The target is a bacterial SCP orthologue domain-containing protein from Actinomycetes.

Target sequence: MTESSLDNARAALERVRSYAEHPDTTPKPERKLLKEAVKLSVGEIGVRAPGHSVELRVPPYAAVQCIEGPRHTRGTPPNVVEMSPLVWLRCALGLQTFADGLATGEISASGNRAAEVGMHLPI

Starting minibinder: DERRRRREELERLYRYLRRIFFRYFMEFFERTGRRDDEGEDEEEEEEERLFERFFRLLRRLYRRWRALQ

This is the structural model for those sequences.
């Protein structure tokens, strides 16, 4: 039964895979499918790596706190990762690495631990 | 030194706009996106287009800033 959340996230991701693979030539999915894929897969990060040290944001659809450790230390940058739904879906499906997204600026990360989100990808 | 000043200006602008855009997202998300209902599709669609433009702008600034490194 607990595997059903991962199974649901993966099924939702598969429904949008062709778009993630070829966004310029594939019709964009209905927003309901896109939103579901993002929300369920982002949620799996929270399940897989629970905690409050890093915030993963995929506007406008999802945000989760994740990664064990102390909460943000006053006086340092908070640990935040932000990206578009398309970039997130590509990372979640393994079509793009987190490191590549950081290098191109497609993924915005701040704080010393934000990049640890990449350790939990693909979904 | 002009190159260094330009780089520092671009970095400050990138970080400033990133902070503003994503503060706006958290306010929007707290209001609408945490709900598991279907009732706000038009607002979310409009916001998605807005955030797509934000990400393109941020990526452009990031690349300019990094090119001066």
């Amino acid at each position: 039964m607990t595997e059903s959340s991962l199974d649901n996230a993966r099924a939702a991701l598969e429904r949008v895979r062709s778009y993630a693979e070829h966004p310029d030539t594939t019709p964009k999915p209905e927003r309901k499918l896109l939103k579901e894929a993002v929300k369920l897969s982002v949620g799996e990060i929270g399940v897989r790596a629970p905690g409050h040290s890093v915030e993963l944001r995929v506007p406008p659809y999802a945000a989760v706190q994740c990664i064990e450790g102390p909460r943000h230390t006053r006086g340092t940058p908070p640990n935040v990762v932000e990206m578009s739904p398309l970039v997130w879906l590509r990372c979640a499906l393994g079509l793009q690495t987190f490191a590549d997204g950081l290098a191109t600026g497609e993924i915005s990360a701040s704080g010393n631990r934000a990049a640890e989100v990449g350790m939990h990808l693909p979904i | 030194d002009e190159r260094r000043r330009r780089r520092e200006e671009l970095e400050r602008l990138y970080r400033y706009l990133r902070r503003i855009f994503f503060r706006y997202f958290m306010e929007f998300f707290e209001r609408t996106g945490r709900r598991d209902d279907e009732g706000e599709d038009e607002e979310e669609e409009e916001e998605e287009r807005l955030f797509e433009r934000f990400f393109r702008l941020l990526r452009r600034l990031y690349r300019r800033w990094r090119a001066l490194q």

Nothing here is measured in a lab: every structure and outcome is a computed prediction.

What happens to the binder with methionine in place of Phe28 and threonine in place of Tyr62?

Result: It scores below the starting design, which remains the parent sequence. Phe28, in the first helix, rests on target Pro60. Tyr62, in the second, lies against target Thr104 and Gly105 and hydrogen-bonds to the Leu102 backbone. The variant has no reliable placement, and either lost ring could be responsible.

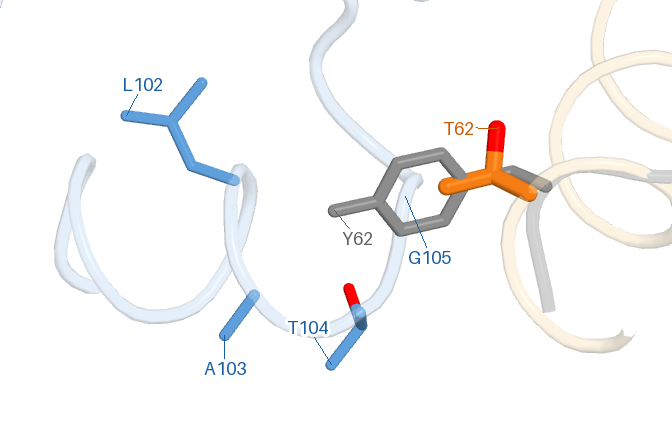
Threonine (new, orange) in place of Tyr62 (old, gray), overlaid on the parent pose near target Leu102 to Gly105 (blue). In every panel, a dashed line is a polar contact in that particular model; the discussion ignores those that don't recur across predictions.

How about isoleucine in place of Phe25, arginine in place of Glu45 and tyrosine in place of Phe51?

Result: This is a far poorer predicted binder, with no dependable pose. In the parent, both phenylalanines cover target Pro59 and Pro60, with Phe25 also reaching Arg57 and Ala63. Glu45 sits against target Arg31, where another arginine might be repelled.

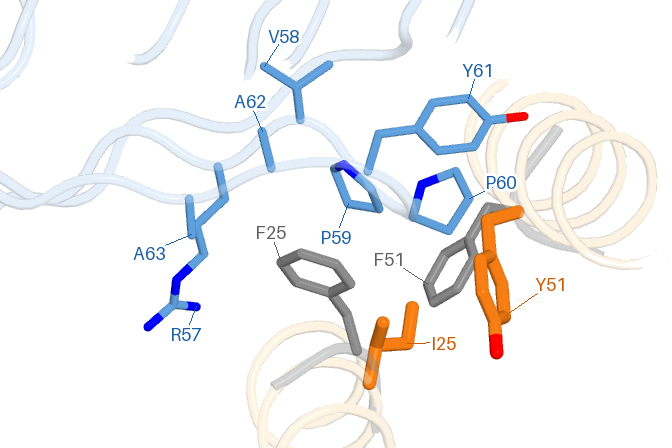
Isoleucine in place of Phe25 and tyrosine in place of Phe51, overlaid near target Arg57 to Ala63.

What does glutamine in place of Phe51 do alone?

Result: The variant scores below the parent. Its position is uncertain, but aromatic rings often stack well on proline, and a polar amide is probably a poor substitute against target Pro59 and Pro60.

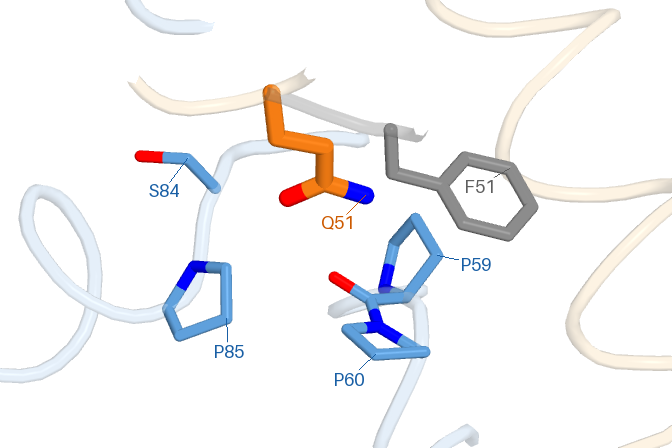
Glutamine in place of Phe51, near target Pro59 and Pro60.

What follows from alanine in place of Arg18, tyrosine in place of Arg59 and glutamate in place of Tyr62?

Result: The variant falls far below the parent and cannot be placed confidently. The mutations remove Arg18's salt bridge to target Glu82, Arg59's to target Glu106, and the ring beside target Gly105. Their separate costs are unknown.

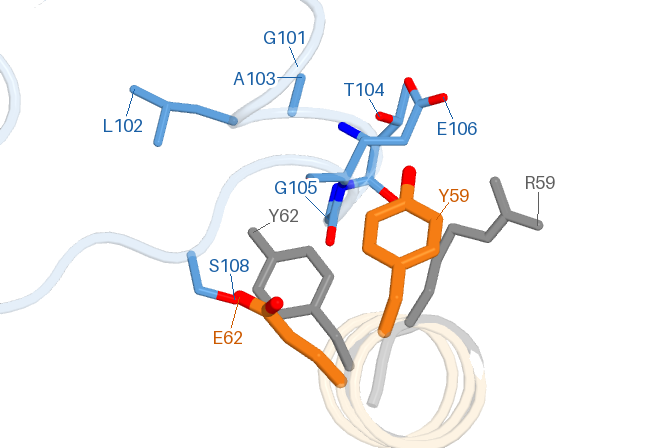
Glutamate in place of Tyr62 and tyrosine in place of Arg59, overlaid near target Leu102 to Glu106.

And arginine in place of Phe25, isoleucine in place of Glu52 and glutamate in place of Arg59?

Result: A much poorer predicted binder emerges, without a settled pose. In the parent arrangement, the new arginine would face target Arg57 and the new glutamate target Glu106, both potentially repulsive pairings. Isoleucine also cannot keep Glu52's salt bridge to target Lys28.

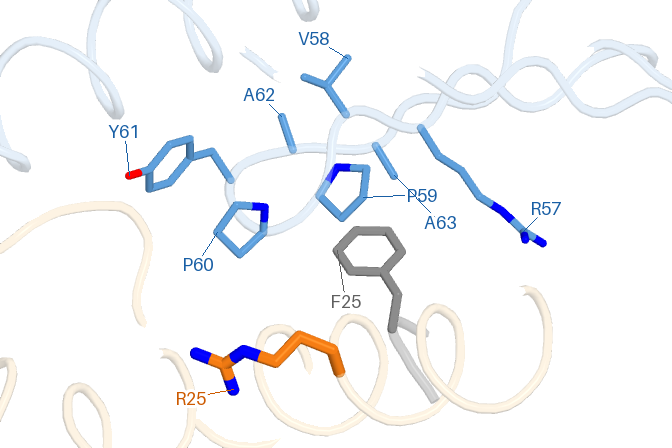
Arginine in place of Phe25, near target Arg57, Pro59 and Pro60.

How does isoleucine in place of Phe25 fare with phenylalanine in place of Glu47?

Result: This pair scores far below the parent, and its docking is unresolved. Glu47 only grazes target Pro60, so suspicion falls on losing Phe25's broad, flat contact, though neither mutation is tested alone.

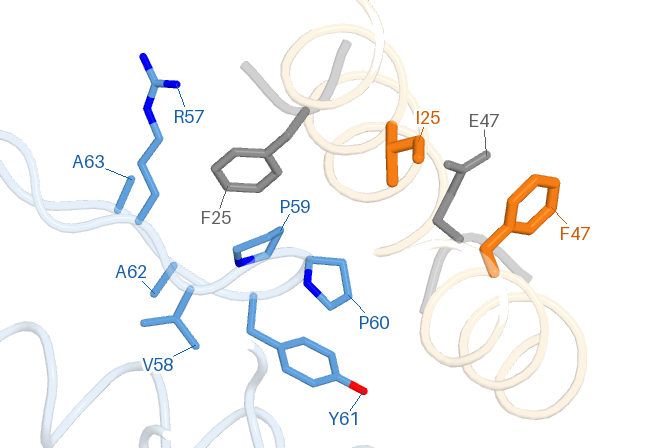
Isoleucine in place of Phe25 and phenylalanine in place of Glu47, near target Arg57 to Ala63.

What about proline in place of Glu44, histidine in place of Phe51 and isoleucine in place of Arg63?

Result: The variant is a far poorer predicted binder, lacking a trustworthy pose. It gives up Glu44's salt bridge to target Lys35, Phe51's greasy ring and Arg63's hydrogen bond to the target's Thr104 backbone. Proline may also disturb the second helix.

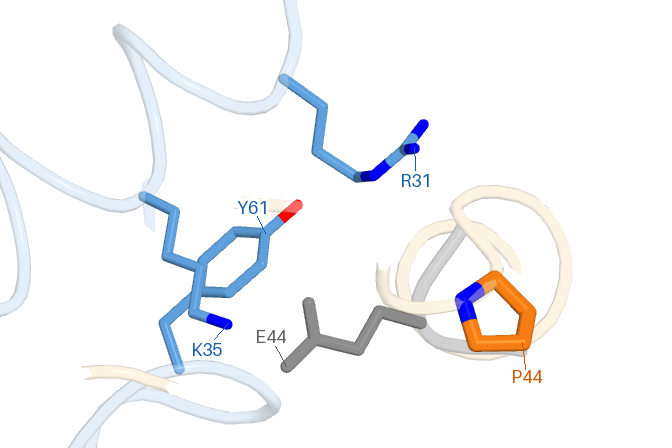
Proline in place of Glu44, overlaid near target Arg31, Lys35 and Tyr61.

What comes of tryptophan in place of Glu47 and asparagine in place of Arg59?

Result: Together they score below the parent, leaving the placement unclear. Tryptophan adds bulk at the interface's edge, while short, neutral asparagine cannot reproduce the salt bridge to target Glu106. Either might matter.

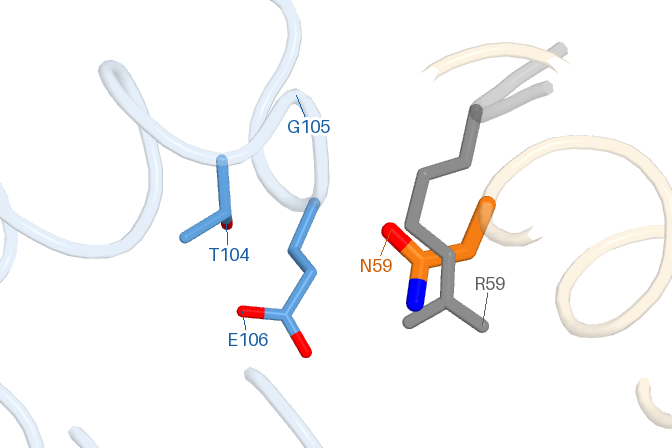
Asparagine in place of Arg59, near target Thr104 to Glu106.

How do tyrosine in place of Met26 and aspartate in place of Glu38 compare?

Result: They make a poorer predicted binder with an uncertain pose. Met26 leans on target Arg57, where a rigid ring may fit less easily. Glu38, in the binder's loop, only brushes target Lys32.

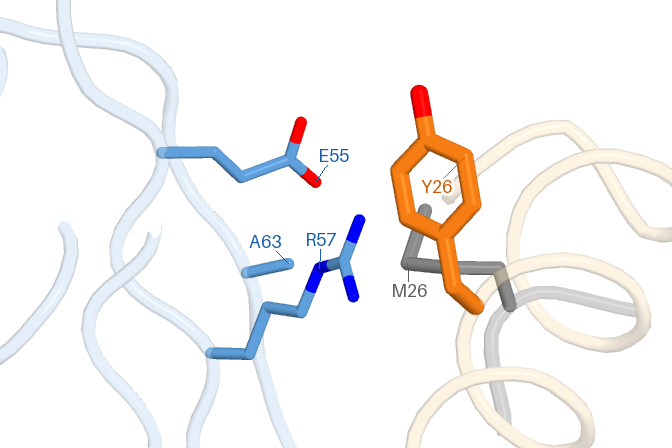
Tyrosine in place of Met26, near target Glu55, Arg57 and Ala63.

What does methionine in place of Arg59 do?

Result: It scores far above the parent and becomes the new parent sequence. Arginine formed a salt bridge with target Glu106; methionine lies along Glu106, Ile107 and Ser108. A flexible, nonpolar chain seems to suit this stretch better than a charge. Elsewhere, binder Glu48 gains salt bridges to target Arg31 and Lys35, while Phe25 loses touch with target Arg57 and Ala63, suggesting a wider adjustment.

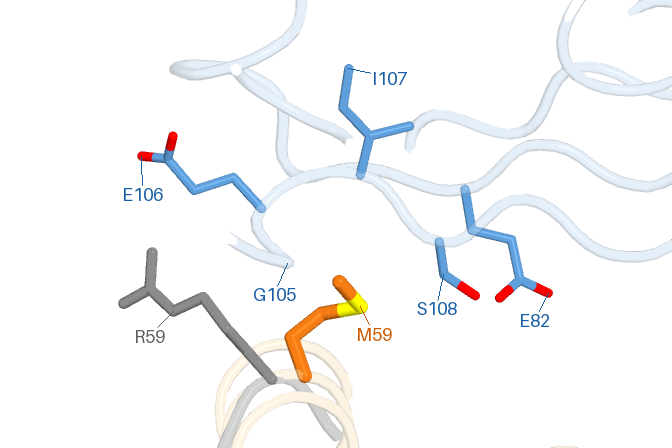
Methionine in place of Arg59, with the old binder overlaid, near target Glu106 to Ser108.

What about lysine in place of Glu40?

Result: The variant scores level with the parent and is not kept. This loop glutamate scarcely reaches target Arg31, and lysine finds no steady partner, which may explain why reversing the charge matters so little.

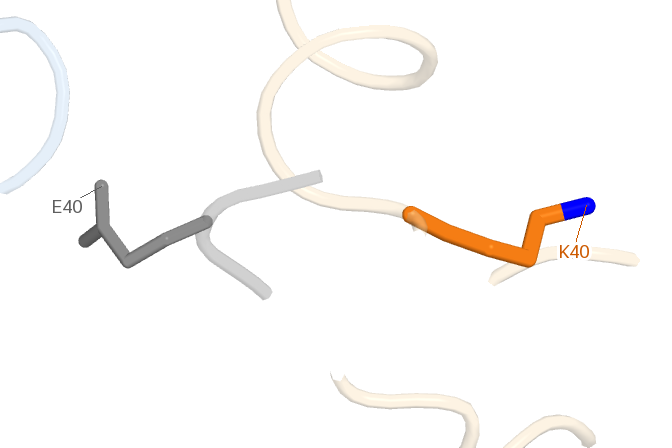
Lysine in place of Glu40, with the old binder overlaid and no target residue close enough to draw.

And asparagine in place of Phe22?

Result: The prediction is essentially unchanged, so the parent stays. Phenylalanine's packing against target Arg57, Pro59 and Glu82 gives way to a hydrogen bond with Arg57. This ring appears dispensable.

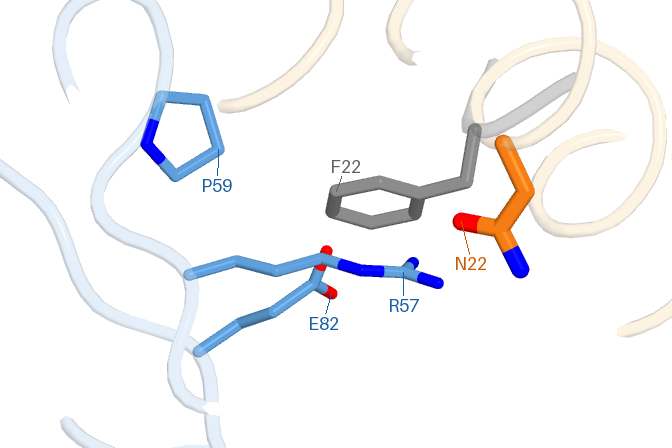
Asparagine in place of Phe22, near target Arg57, Pro59 and Glu82.

What happens with tyrosine in place of Phe25, aspartate in place of Glu44 and aspartate in place of Met59?

Result: The variant lands far below the parent, with no reliable placement. Aspartate puts negative charge where methionine lay against target Glu106, a plausible penalty. The added hydroxyl by the target's prolines, or the shorter reach toward target Lys35, could contribute.

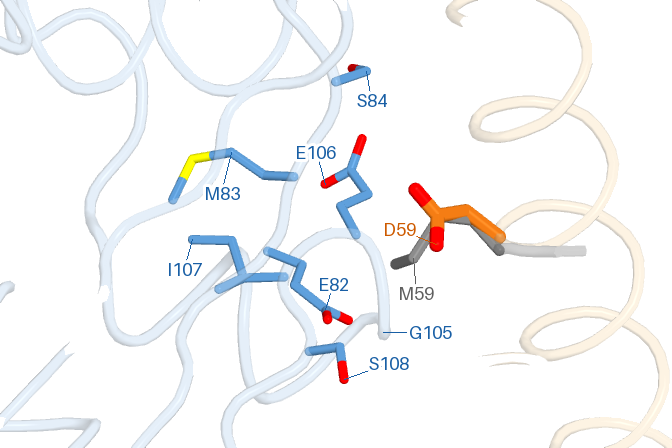
Aspartate in place of Met59, overlaid near target Glu106 to Ser108.

How about leucine in place of Arg18 and histidine in place of Tyr62?

Result: This is a poorer predicted binder. Leucine still touches target Glu82 but loses the salt bridge, along with a hydrogen bond to target Ser110. Histidine keeps tyrosine's contacts with target Gly105 and Ser108 and adds a hydrogen bond to the Gly105 backbone. Elsewhere, binder Glu44 loses its bridge to target Lys35, and binder Arg66 its bond to the target's Ala103 backbone.

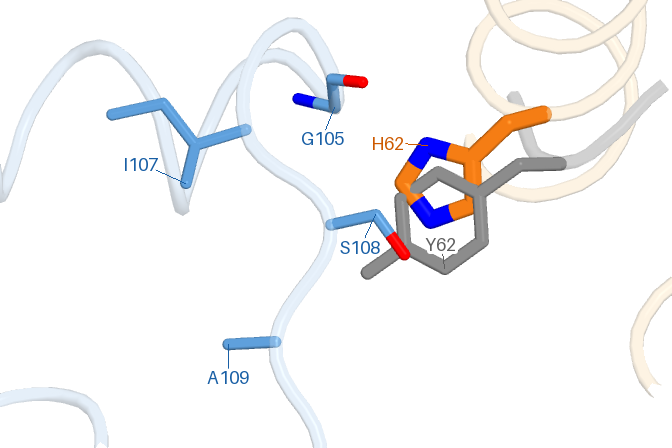
Histidine in place of Tyr62, near target Gly105 and Ser108.

What of tyrosine in place of Phe25, asparagine in place of Phe28 and leucine in place of Tyr62?

Result: The combination scores far below the parent and has no convincing pose. Phe28 hardly touches target Pro60 in this parent, so altering Phe25 on the prolines or Tyr62 against target Gly105 and Ser108 seems likelier to matter.

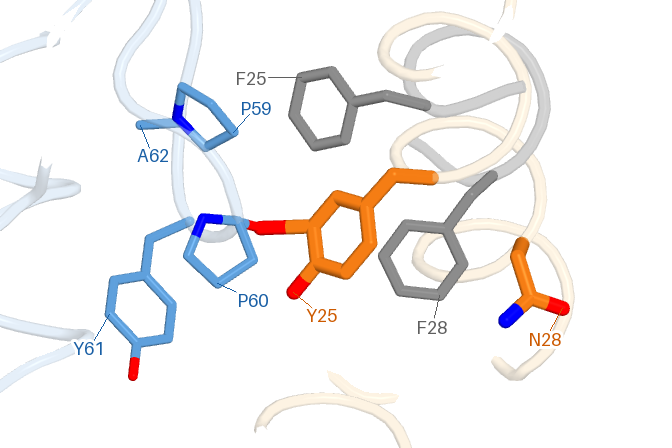
Tyrosine in place of Phe25 and asparagine in place of Phe28, near target Pro59 to Ala62.

What do histidine in place of Arg18, lysine in place of Phe22 and serine in place of Glu52 bring?

Result: The variant is a better predicted binder, and all three mutations carry forward. Histidine hydrogen-bonds to target Glu82, keeping a polar link that leucine could not, without arginine's charge near target Arg57. Yet Lys22 brings its own positive charge against Arg57, and Ser52 forfeits the salt bridge to target Lys28. The contacts do not fully explain the gain.

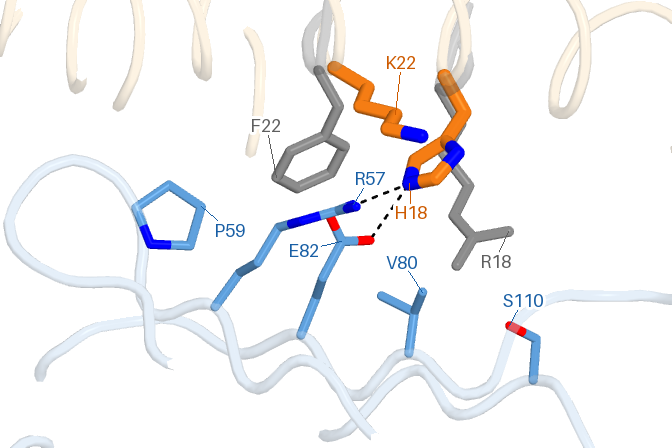
Histidine in place of Arg18 and lysine in place of Phe22, near target Arg57 and Glu82.

And leucine in place of Phe29 with lysine in place of Arg66?

Result: The pair scores above the parent, and both are kept. Leucine retains contact with target Ala62 and Ala63 and adds Tyr61, while binder Met26 now meets Ala63. Lysine preserves arginine's hydrogen bonds to the target's Leu102 and Ala103 backbone. A closer fit around leucine is plausible, but neither mutation is isolated.

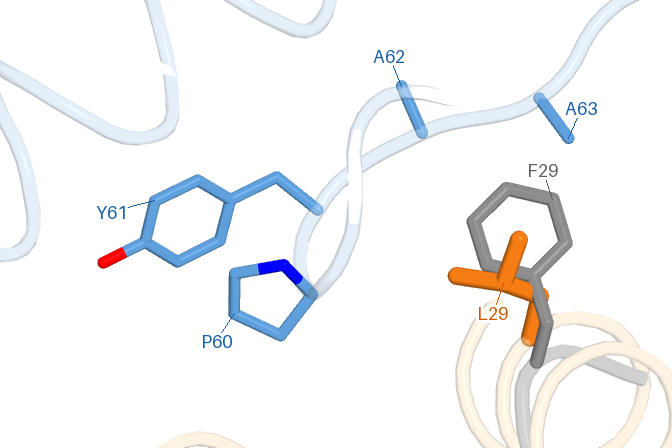
Leucine in place of Phe29, near target Tyr61 to Ala63.

That variant is the best overall, a far better predicted binder than the start, with a confidently modelled interface: DERRRRREELERLYRYLHRIFKRYFMEFLERTGRRDDEGEDEEEEEEERLFSRFFRLLMRLYRRWKALQ

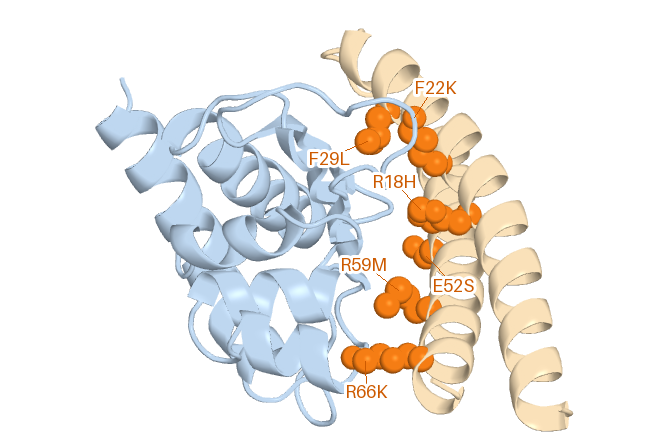
The final complex, target pale blue and binder pale orange, with mutated side chains as orange spheres.

The predictions favor nonpolar cover over the target's Pro59 to Ala63, supplied by binder Phe21, Phe25, Met26, Leu29 and Phe55. Keep Phe25: every variant replacing it fares much worse, although each carries other mutations. Avoid glutamine at binder position 51, even though Phe51 is not among the final contacts.

Against target Glu106 and Ser108, methionine at binder position 59 gives the clearest gain; variants with acids there fare badly. Nearby, the predictions favor retaining Tyr62, with a hydrogen-bond donor such as Lys66 facing the target's Leu102 and Ala103 backbone.

Around this core, the favored design offers His18 as a polar partner for target Glu82, and Glu38, Glu44 and Glu48 as acids for the target's basic Arg31, Lys32 and Lys35. Binder positions 22 and 40 appear more tolerant, and a salt bridge is not always worth keeping when broader packing is available.